Scientist: The target is an MmcQ/YjbR family DNA-binding protein from Bacteroidales, possibly a single domain of it, and the binder is a nanobody.

Target sequence: MNIQEIQNYCQSLPNTEKAMPCGENLLVFHMEGNIYLYVWLKAPIPSISVKLLPERGKELRERYNAISPAYHICEKHWNDIFIEETFPNDMIEEWIKESYDLVKTELPDLAYSRI

Starting nanobody: EVQLVESGGGVVQPGGSLRLSCAASGFTFDRGTLYWYRQAAGIERELIASITPKDFTWYVDSVKGRFTISRDNSENTMYLQMNSLRAEDTGLYYCAKERPFDILKGPYNDEDFLVWGQGTLVTVSS

Predicted complex (target, then binder):
């Protein structure tokens, strides 16, 4: 799955906006400032980060060694996924959707504690 | 400070083997992806291998089946086992790691996306 395919999928999700908070190094997708997908544009091998419940993230990391605890963000919920020729598009889209759905359910709590 | 130091380079005949080491100080290898690059004279650095914290490995086609990347987190060291060496493998070999930063405190805008070692020279005599 490539960067353009990721953008097309995320833009089909309601309330999705994109931003580049770190210049041209990082593309993020968010709902009202609540990020559900990081795209690491300058990584030597294409990778993304998705937010999952801790038990779900652990299950995926045990099943797939191309999935690791996130390096640059909170590793409790975030998982780094290598996307270069590793997984079918529908699997990556499913994990993006899981992250989107998780963040969507957290919007009221984030609104009360937003920094 | 974060430092990476390569060792194990040298002169070897075609078909020979070398094992490169990359020792780290100031951080641990149990997080983040680690890389081996090489640079021949007059050419841009080439990514040749990577290893993730879960031991997912990637290799450029030119080294697949001949080179093996590995790590020993207890010794904070990464390795590159190079077998069946060819003249075109001659070059300066670098280990690298993604730079750590706190995304919540500032932008990730660093053109030095990686922390680099100084390099170790591998010469395969023709």
């Amino acid at each position: 799955m490539n960067i353009q395919e990721i953008q097309n999928y995320c833009q089909s999700l309601p309330n999705t906006e994109k931003a580049m908070p770190c210049g041209e190094n990082l593309l993020v997708f968010h709902m009202e400032g609540n990020i559900y997908l990081y795209v690491w544009l300058k990584a030597p091998i294409p990778s993304i980060s998705v937010k999952l419940l801790p038990e779900r993230g652990k299950e995926l990391r045990e099943r797939y060694n191309a999935i690791s605890p996130a390096y640059h963000i909170c590793e409790k919920h975030w998982n780094d996924i290598f996307i270069e020729e590793t997984f079918p598009n529908d699997m990556i889209e499913e994990w993006i959707k899981e992250s989107y759905d998780l963040v969507k359910t957290e919007l009221p709590d984030l609104a009360y504690s937003r920094i | 400070e974060v430092q990476l130091v390569e060792s194990g380079g040298g002169v070897v005949q075609p078909g020979g083997s070398l094992r490169l080491s990359c020792a780290a100080s100031g951080f641990t290898f149990d997080r983040g992806t680690l890389y081996w690059y090489r640079q021949a004279a007059g050419i841009e650095r080439e990514l040749i291998a990577s290893i993730t914290p879960k031991d997912f490995t990637w290799y450029v086609d030119s080294v697949k089946g001949r080179f093996t990347i590995s790590r020993d987190n207890s010794e904070n060291t990464m390795y590159l086992q190079m077998n069946s060496l060819r003249a075109e493998d001659t070059g300066l070999y670098y280990c690298a790691k993604e730079r750590p930063f706190d995304i919540l405190k500032g932008p990730y805008n660093d053109e030095d996306f990686l922390v680099w070692g100084q390099g170790t020279l591998v010469t395969v005599s023709s």

Where do they meet?

Colleague: At a patch of target strands and loops that includes Trp40, Pro44, Ile45, Phe82 and the stretch from Asn65 to His72. Numbering is sequential along each chain, with no antibody scheme. Every structure and binding effect here is predicted, and no binder has been made or tested.

Scientist: Do Gly32Asp and Phe56Leu together reduce the binder's affinity for the target?

Colleague: Yes, they sharply reduce predicted affinity, so the start remains our working design. Gly32 in CDR1 grazes target Tyr71, while Phe56 in CDR2 rests against target Asn65, Ala66, Phe82 and Thr86. The variant has no reliable docked structure. Aspartate may crowd the glycine's space, or leucine may cover less of the patch than the ring does.

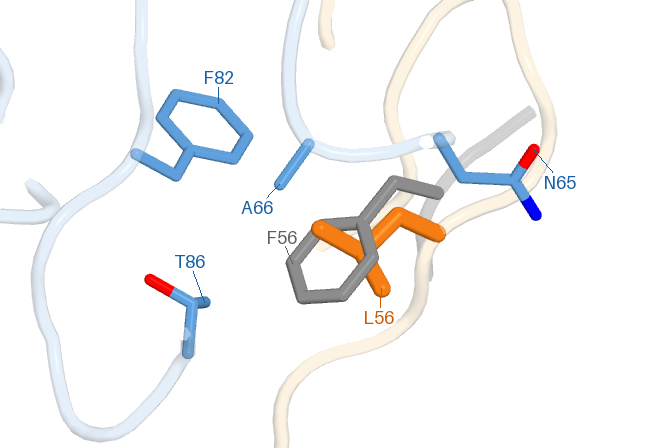
Phe56Leu, with the old side chain gray, the new one orange, and target Asn65, Ala66, Phe82 and Thr86 blue. The close-ups each come from a single predicted structure, whose polar contacts are dashed; the discussion ignores those that don't recur across predictions.

Scientist: How does the Asp55Gly variant compare with the working design in affinity?

Colleague: It is predicted to fall short, and is dropped. Asp55 in CDR2 only brushes target Asn65, and the variant's placement is uncertain, so contacts don't explain the loss. Glycine may loosen the loop that presents binder Phe56.

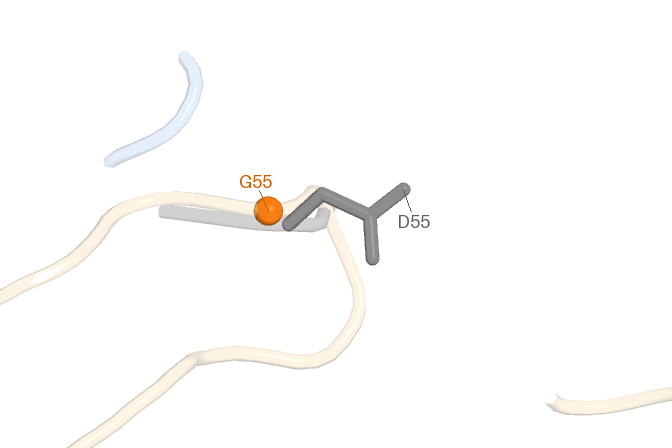
Asp55Gly, with no target residue near enough to draw.

Scientist: Does Phe56Tyr with Tyr108Ile weaken or strengthen the association?

Colleague: Neither, by prediction, so the working design stands. Tyr56 keeps an aromatic ring against the same target residues. In CDR3, Ile108 touches and hydrogen-bonds to target Asn25 as Tyr108 does. That bond uses the binder's backbone, which may be why it survives a new side chain. Binder Ile103 also picks up target Tyr38.

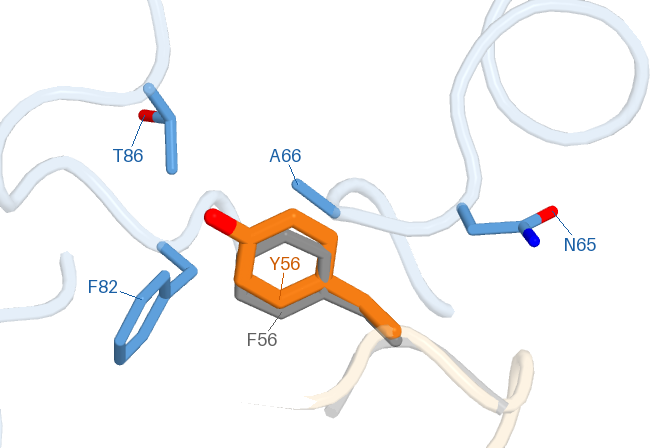
Phe56Tyr beside target Asn65, Ala66, Phe82 and Thr86.

Scientist: How would Ile103Thr and Leu114Pro change the binder's engagement?

Colleague: They greatly weaken predicted engagement and are not kept. In CDR3, Ile103 leans on target Cys22 and Leu114 on target Pro44, but the variant yields no dependable pose. Threonine offers less nonpolar surface and proline restricts the backbone, so either could be responsible.

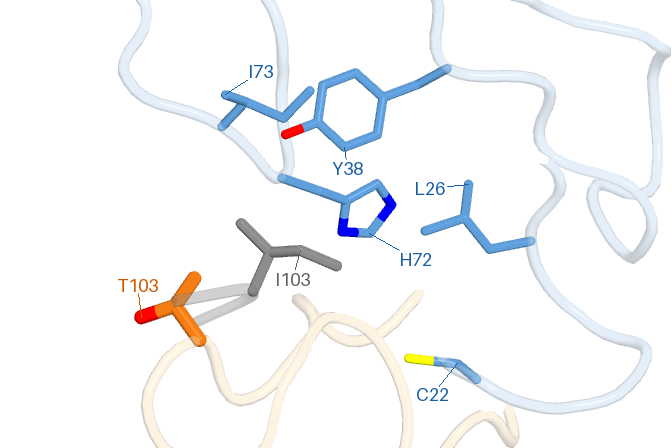
Ile103Thr among target Cys22, Leu26, Tyr38, His72 and Ile73.

Scientist: Do Tyr108Glu and Leu114Tyr reduce affinity?

Colleague: Yes, computed affinity drops, and both are set aside. The original residues meet target Asn25 and Pro44, respectively, and their replacements cannot be placed with confidence. The new charge may be unwelcome, or tyrosine may be too bulky beside the proline.

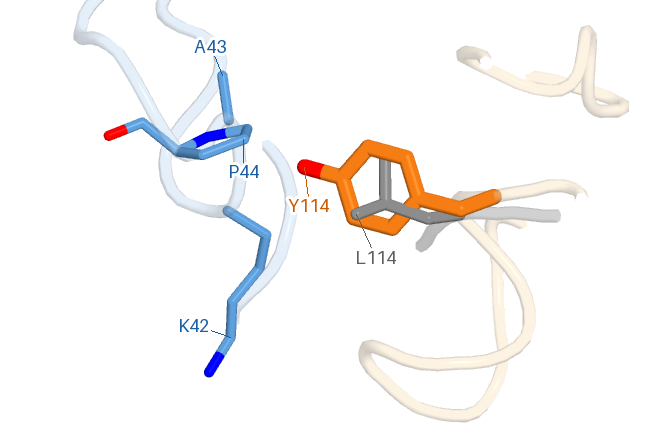
Leu114Tyr beside target Lys42, Ala43 and Pro44.

Scientist: How does Trp58Val compare with the working design?

Colleague: It is predicted to bind better, and becomes the working design. Both side chains at this CDR2 position touch target Ile45. With valine, binder Ser50 reaches that isoleucine and framework Leu47 leaves it, while binder Tyr108 loses its packing and hydrogen bond with target Asn25. A compact hydrophobic side chain plausibly lets CDR2 settle better around the isoleucine than the broad indole does.

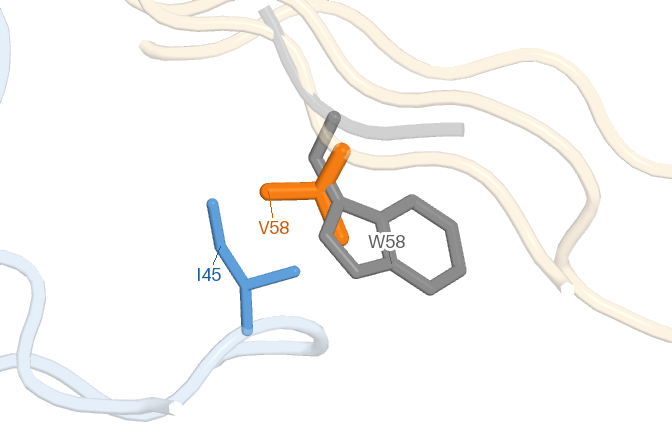
Trp58Val beside target Ile45.

Scientist: Do Pro53Lys and Gly106Ala weaken or strengthen the association?

Colleague: They weaken the modelled association, so neither stays. Pro53 sits against target Ser68, and Gly106 skims target Pro21 and Cys22, whereas neither replacement holds a lasting contact. Binder Lys54 also leaves target Arg61. New contacts from binder Asp30 to target Tyr71 and from binder Tyr108 to target Asn25 apparently don't compensate. Proline's rigidity may help shape CDR2, though the pair doesn't isolate it.

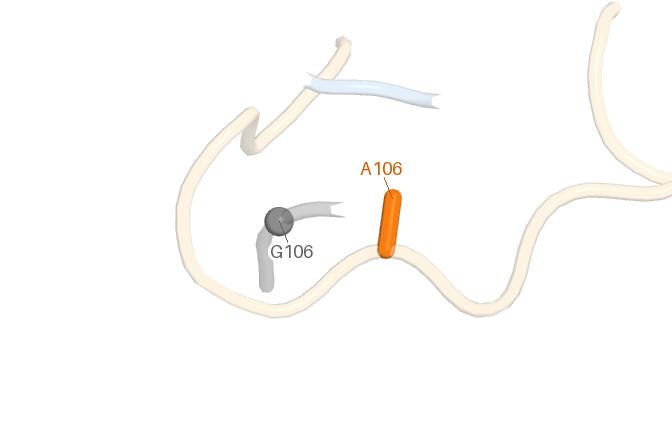
Gly106Ala, with the old binder overlaid on the new pose and no target residue near enough to draw.

Scientist: How would Thr52Phe with Phe101Ser change engagement?

Colleague: Predicted engagement becomes far weaker, and the pair is dropped. Phe52 keeps threonine's contact with target Phe82 and adds target Ile45. But Phe101 in CDR3 lies against target Cys22, Asn25, Trp40 and His72, bonding to the histidine through its backbone, while Ser101 hardly reaches target Tyr71 and His72. Losing that aromatic packing is a likely cost, although extra bulk at 52 could also shift the binder.

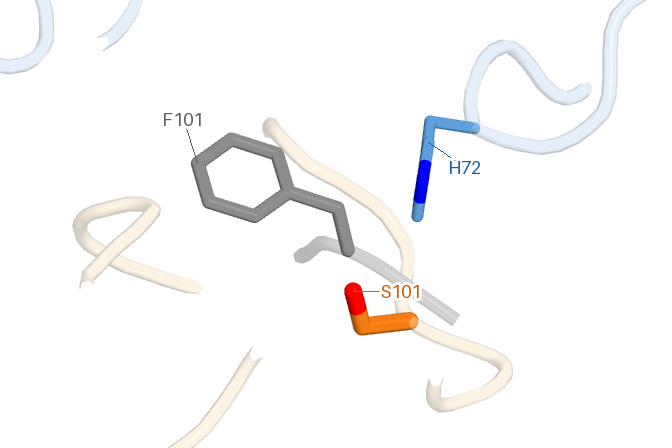
Phe101Ser near target His72, with the old binder overlaid on the new pose.

Scientist: Do Pro53Tyr and Phe56Thr reduce affinity?

Colleague: Yes, the predicted loss is large, so the working design is unchanged. Pro53 meets target Ser68 and Phe56 covers the patch around target Phe82, but no trustworthy complex emerges with the replacements. Tyrosine may disturb the turn, and threonine may be too small for the patch.

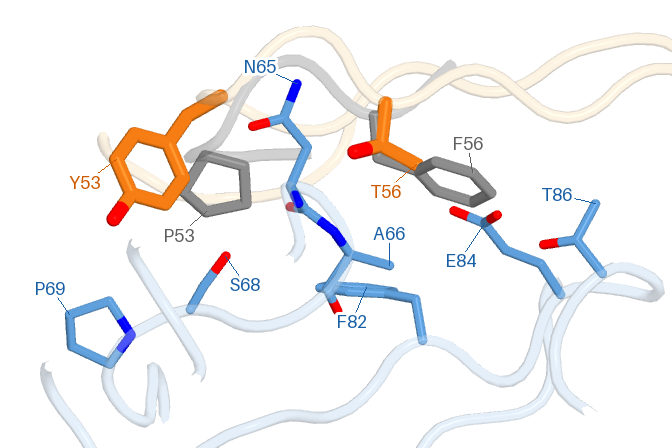
Phe56Thr and Pro53Tyr with target residues including Asn65, Ser68, Phe82 and Thr86.

Scientist: How does the design with Gly32Trp and Glu98Leu compare?

Colleague: Its expected affinity falls far short, and it is discarded. Both original residues adjoin target Tyr71, which Glu98 holds through packing and a hydrogen bond from its own backbone. The new arrangement is unresolved. Tryptophan may not fit there, or leucine may remove useful polarity.

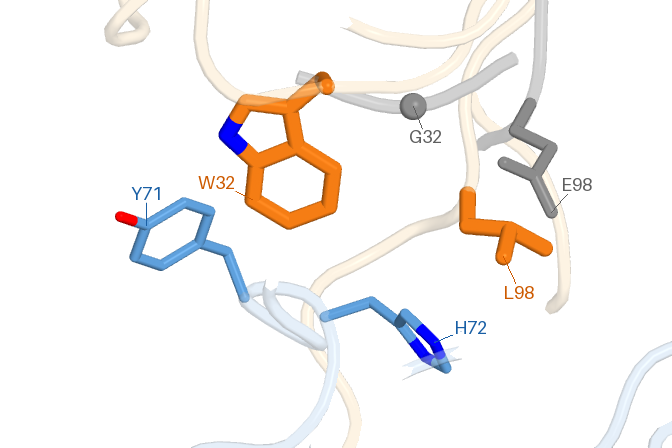
Glu98Leu and Gly32Trp beside target Tyr71 and His72.

Scientist: Does Arg99Lys weaken or strengthen the association?

Colleague: It is predicted to do neither, so Arg99 stays. Both side chains are positive and only skirt target Tyr71 and His72. Binder Arg31 loses its hydrogen bond to that tyrosine's backbone, and binder Phe101 leaves target Asn25, at little apparent cost.

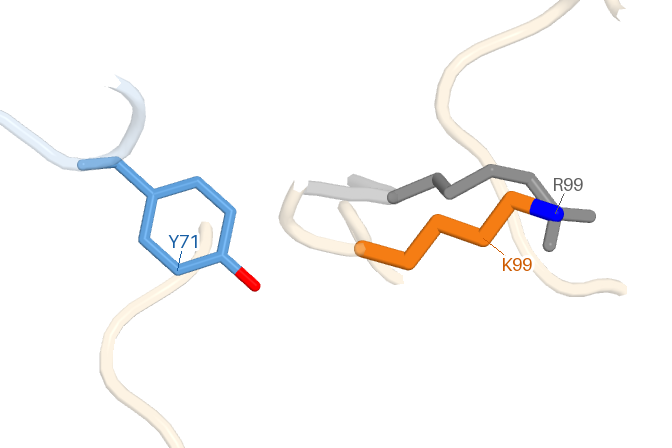
Arg99Lys beside target Tyr71.

Scientist: How would Phe56Ser alone change engagement?

Colleague: It weakens predicted engagement severely and is not kept. The ring's packing against target Asn65, Ala66, Phe82 and Thr86 gives way to an uncertain pose. This mutation isolates the position, and suggests that a small polar side chain cannot substitute for a broad aromatic face.

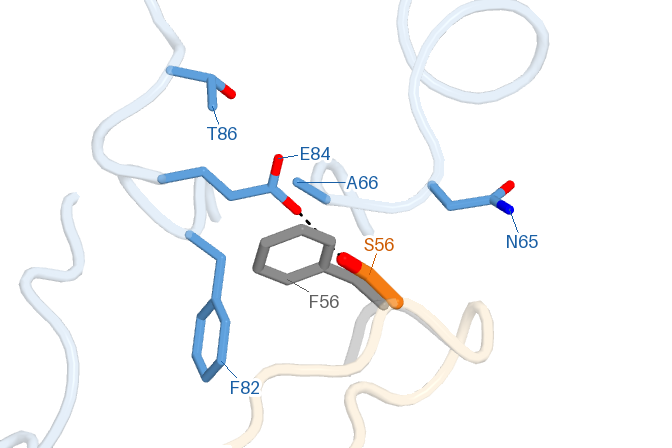
Phe56Ser with target Asn65, Ala66, Phe82, Glu84 and Thr86.

Scientist: Do Pro107Asp and Asp110Glu reduce affinity?

Colleague: No, they raise predicted affinity, and both join the working design. In CDR3, Pro107 grazes target Met20 through Gly23, while Asp107 has no stable partner. Asp110 has none either, but Glu110 forms a salt bridge with target Lys42, plausibly because it reaches one carbon farther. Binder Ile103 and Tyr108 gain packing, while binder Arg31 loses hydrogen bonds to the target backbone. Neither mutation can take sole credit.

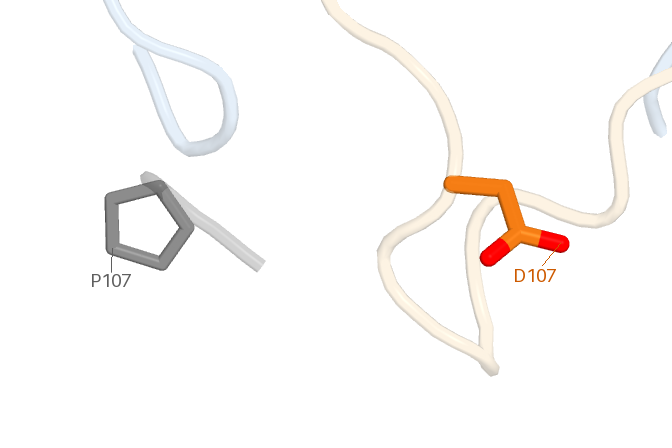
Pro107Asp, with the old binder overlaid on the new pose and no target residue near enough to draw.

Scientist: How does Lys97Val with Ile103Leu compare with that design?

Colleague: It outperforms it in predicted affinity, and both mutations are carried forward. Val97 gives up lysine's hydrogen bond to target Tyr71 and scarcely meets it. Ile103 touches target Leu26, Tyr38, Trp40 and Ile73; Leu103 keeps the aromatic partners and adds a backbone-to-backbone hydrogen bond with target His72. Binder Glu98 now bonds to that histidine too, and binder Asp102 to the backbone of target Cys74. Together, the mutations seem to seat CDR3 better along this target loop.

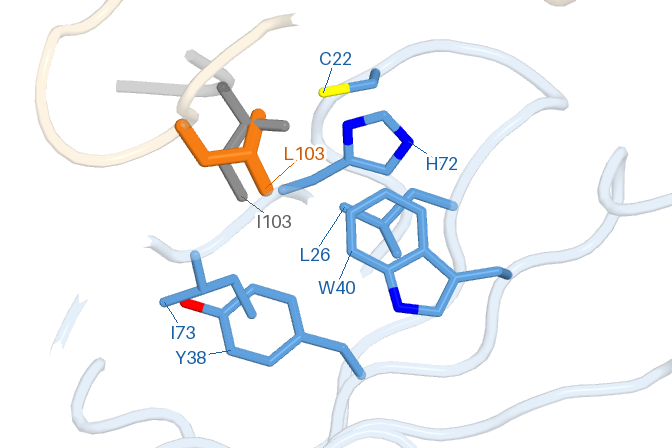
Ile103Leu among target Cys22, Leu26, Tyr38, Trp40, His72 and Ile73.

Scientist: Do Gly32Thr and Phe101Met weaken or strengthen the association?

Colleague: They weaken the computed association, so neither is kept. Thr32 meets target Tyr71 more fully than glycine does, and Met101 still touches target Trp40 and His72. However, the backbones of binder residues 101 and 103 lose their bonds to that histidine, and binder Asp102 leaves target Cys74. Flexible methionine may brace the loop less well, or threonine may displace it.

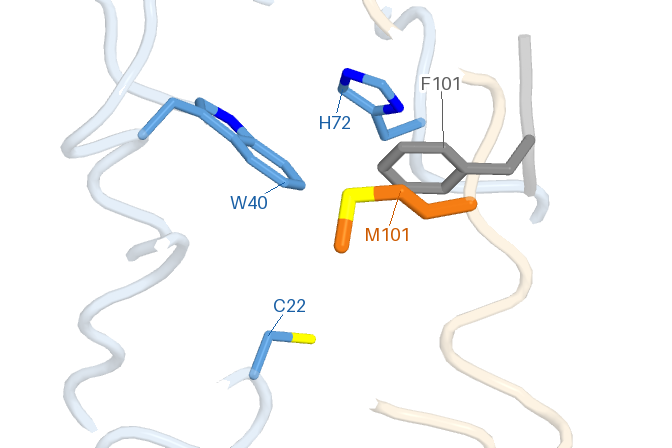
Phe101Met beside target Cys22, Trp40 and His72.

Scientist: Which design ranks highest overall?

Colleague: The one carrying Trp58Val, Lys97Val, Ile103Leu, Pro107Asp and Asp110Glu. Its predicted binding is far better than the start's, and its interface is confidently modelled.

Final nanobody: EVQLVESGGGVVQPGGSLRLSCAASGFTFDRGTLYWYRQAAGIERELIASITPKDFTVYVDSVKGRFTISRDNSENTMYLQMNSLRAEDTGLYYCAVERPFDLLKGDYNEEDFLVWGQGTLVTVSS

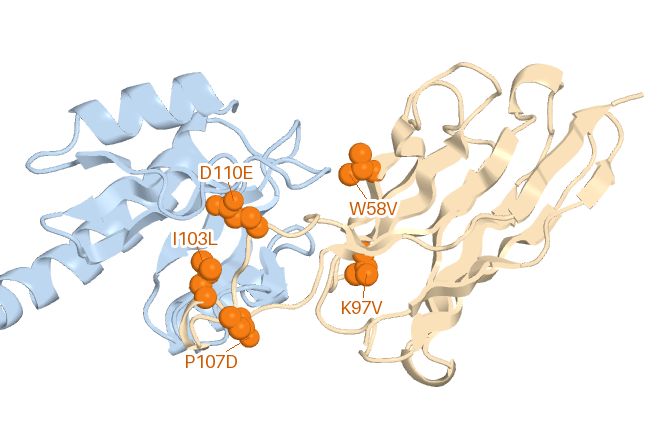
The whole final complex, with the target pale blue, the binder pale orange and side chains that differ from the start as orange spheres.

Scientist: What does this target want from a binder?

Colleague: In CDR2, the predictions favor an aromatic ring at 56 against target Asn65, Ala66 and Thr86, and a compact hydrophobic residue at 58 against target Ile45. Single mutations support both, along with keeping aspartate over glycine at 55.

In CDR3, they favor Phe101 against target Trp40 and His72, and Leu103, paired with Val97, against target Tyr38 and Trp40, with hydrogen bonds along the target loop from Tyr71 to Cys74. Asp107 with Glu110 is also favored, although the salt bridge is not among the final design's steady contacts. These preferences rest on paired mutations, so individual roles are less certain.

The predictions argue against small polar residues at binder position 56 and, more tentatively, at 101 and 103. Every design replacing binder Gly32, Pro53 or Leu114 also fares worse, always alongside another mutation, so keeping them is the cautious choice.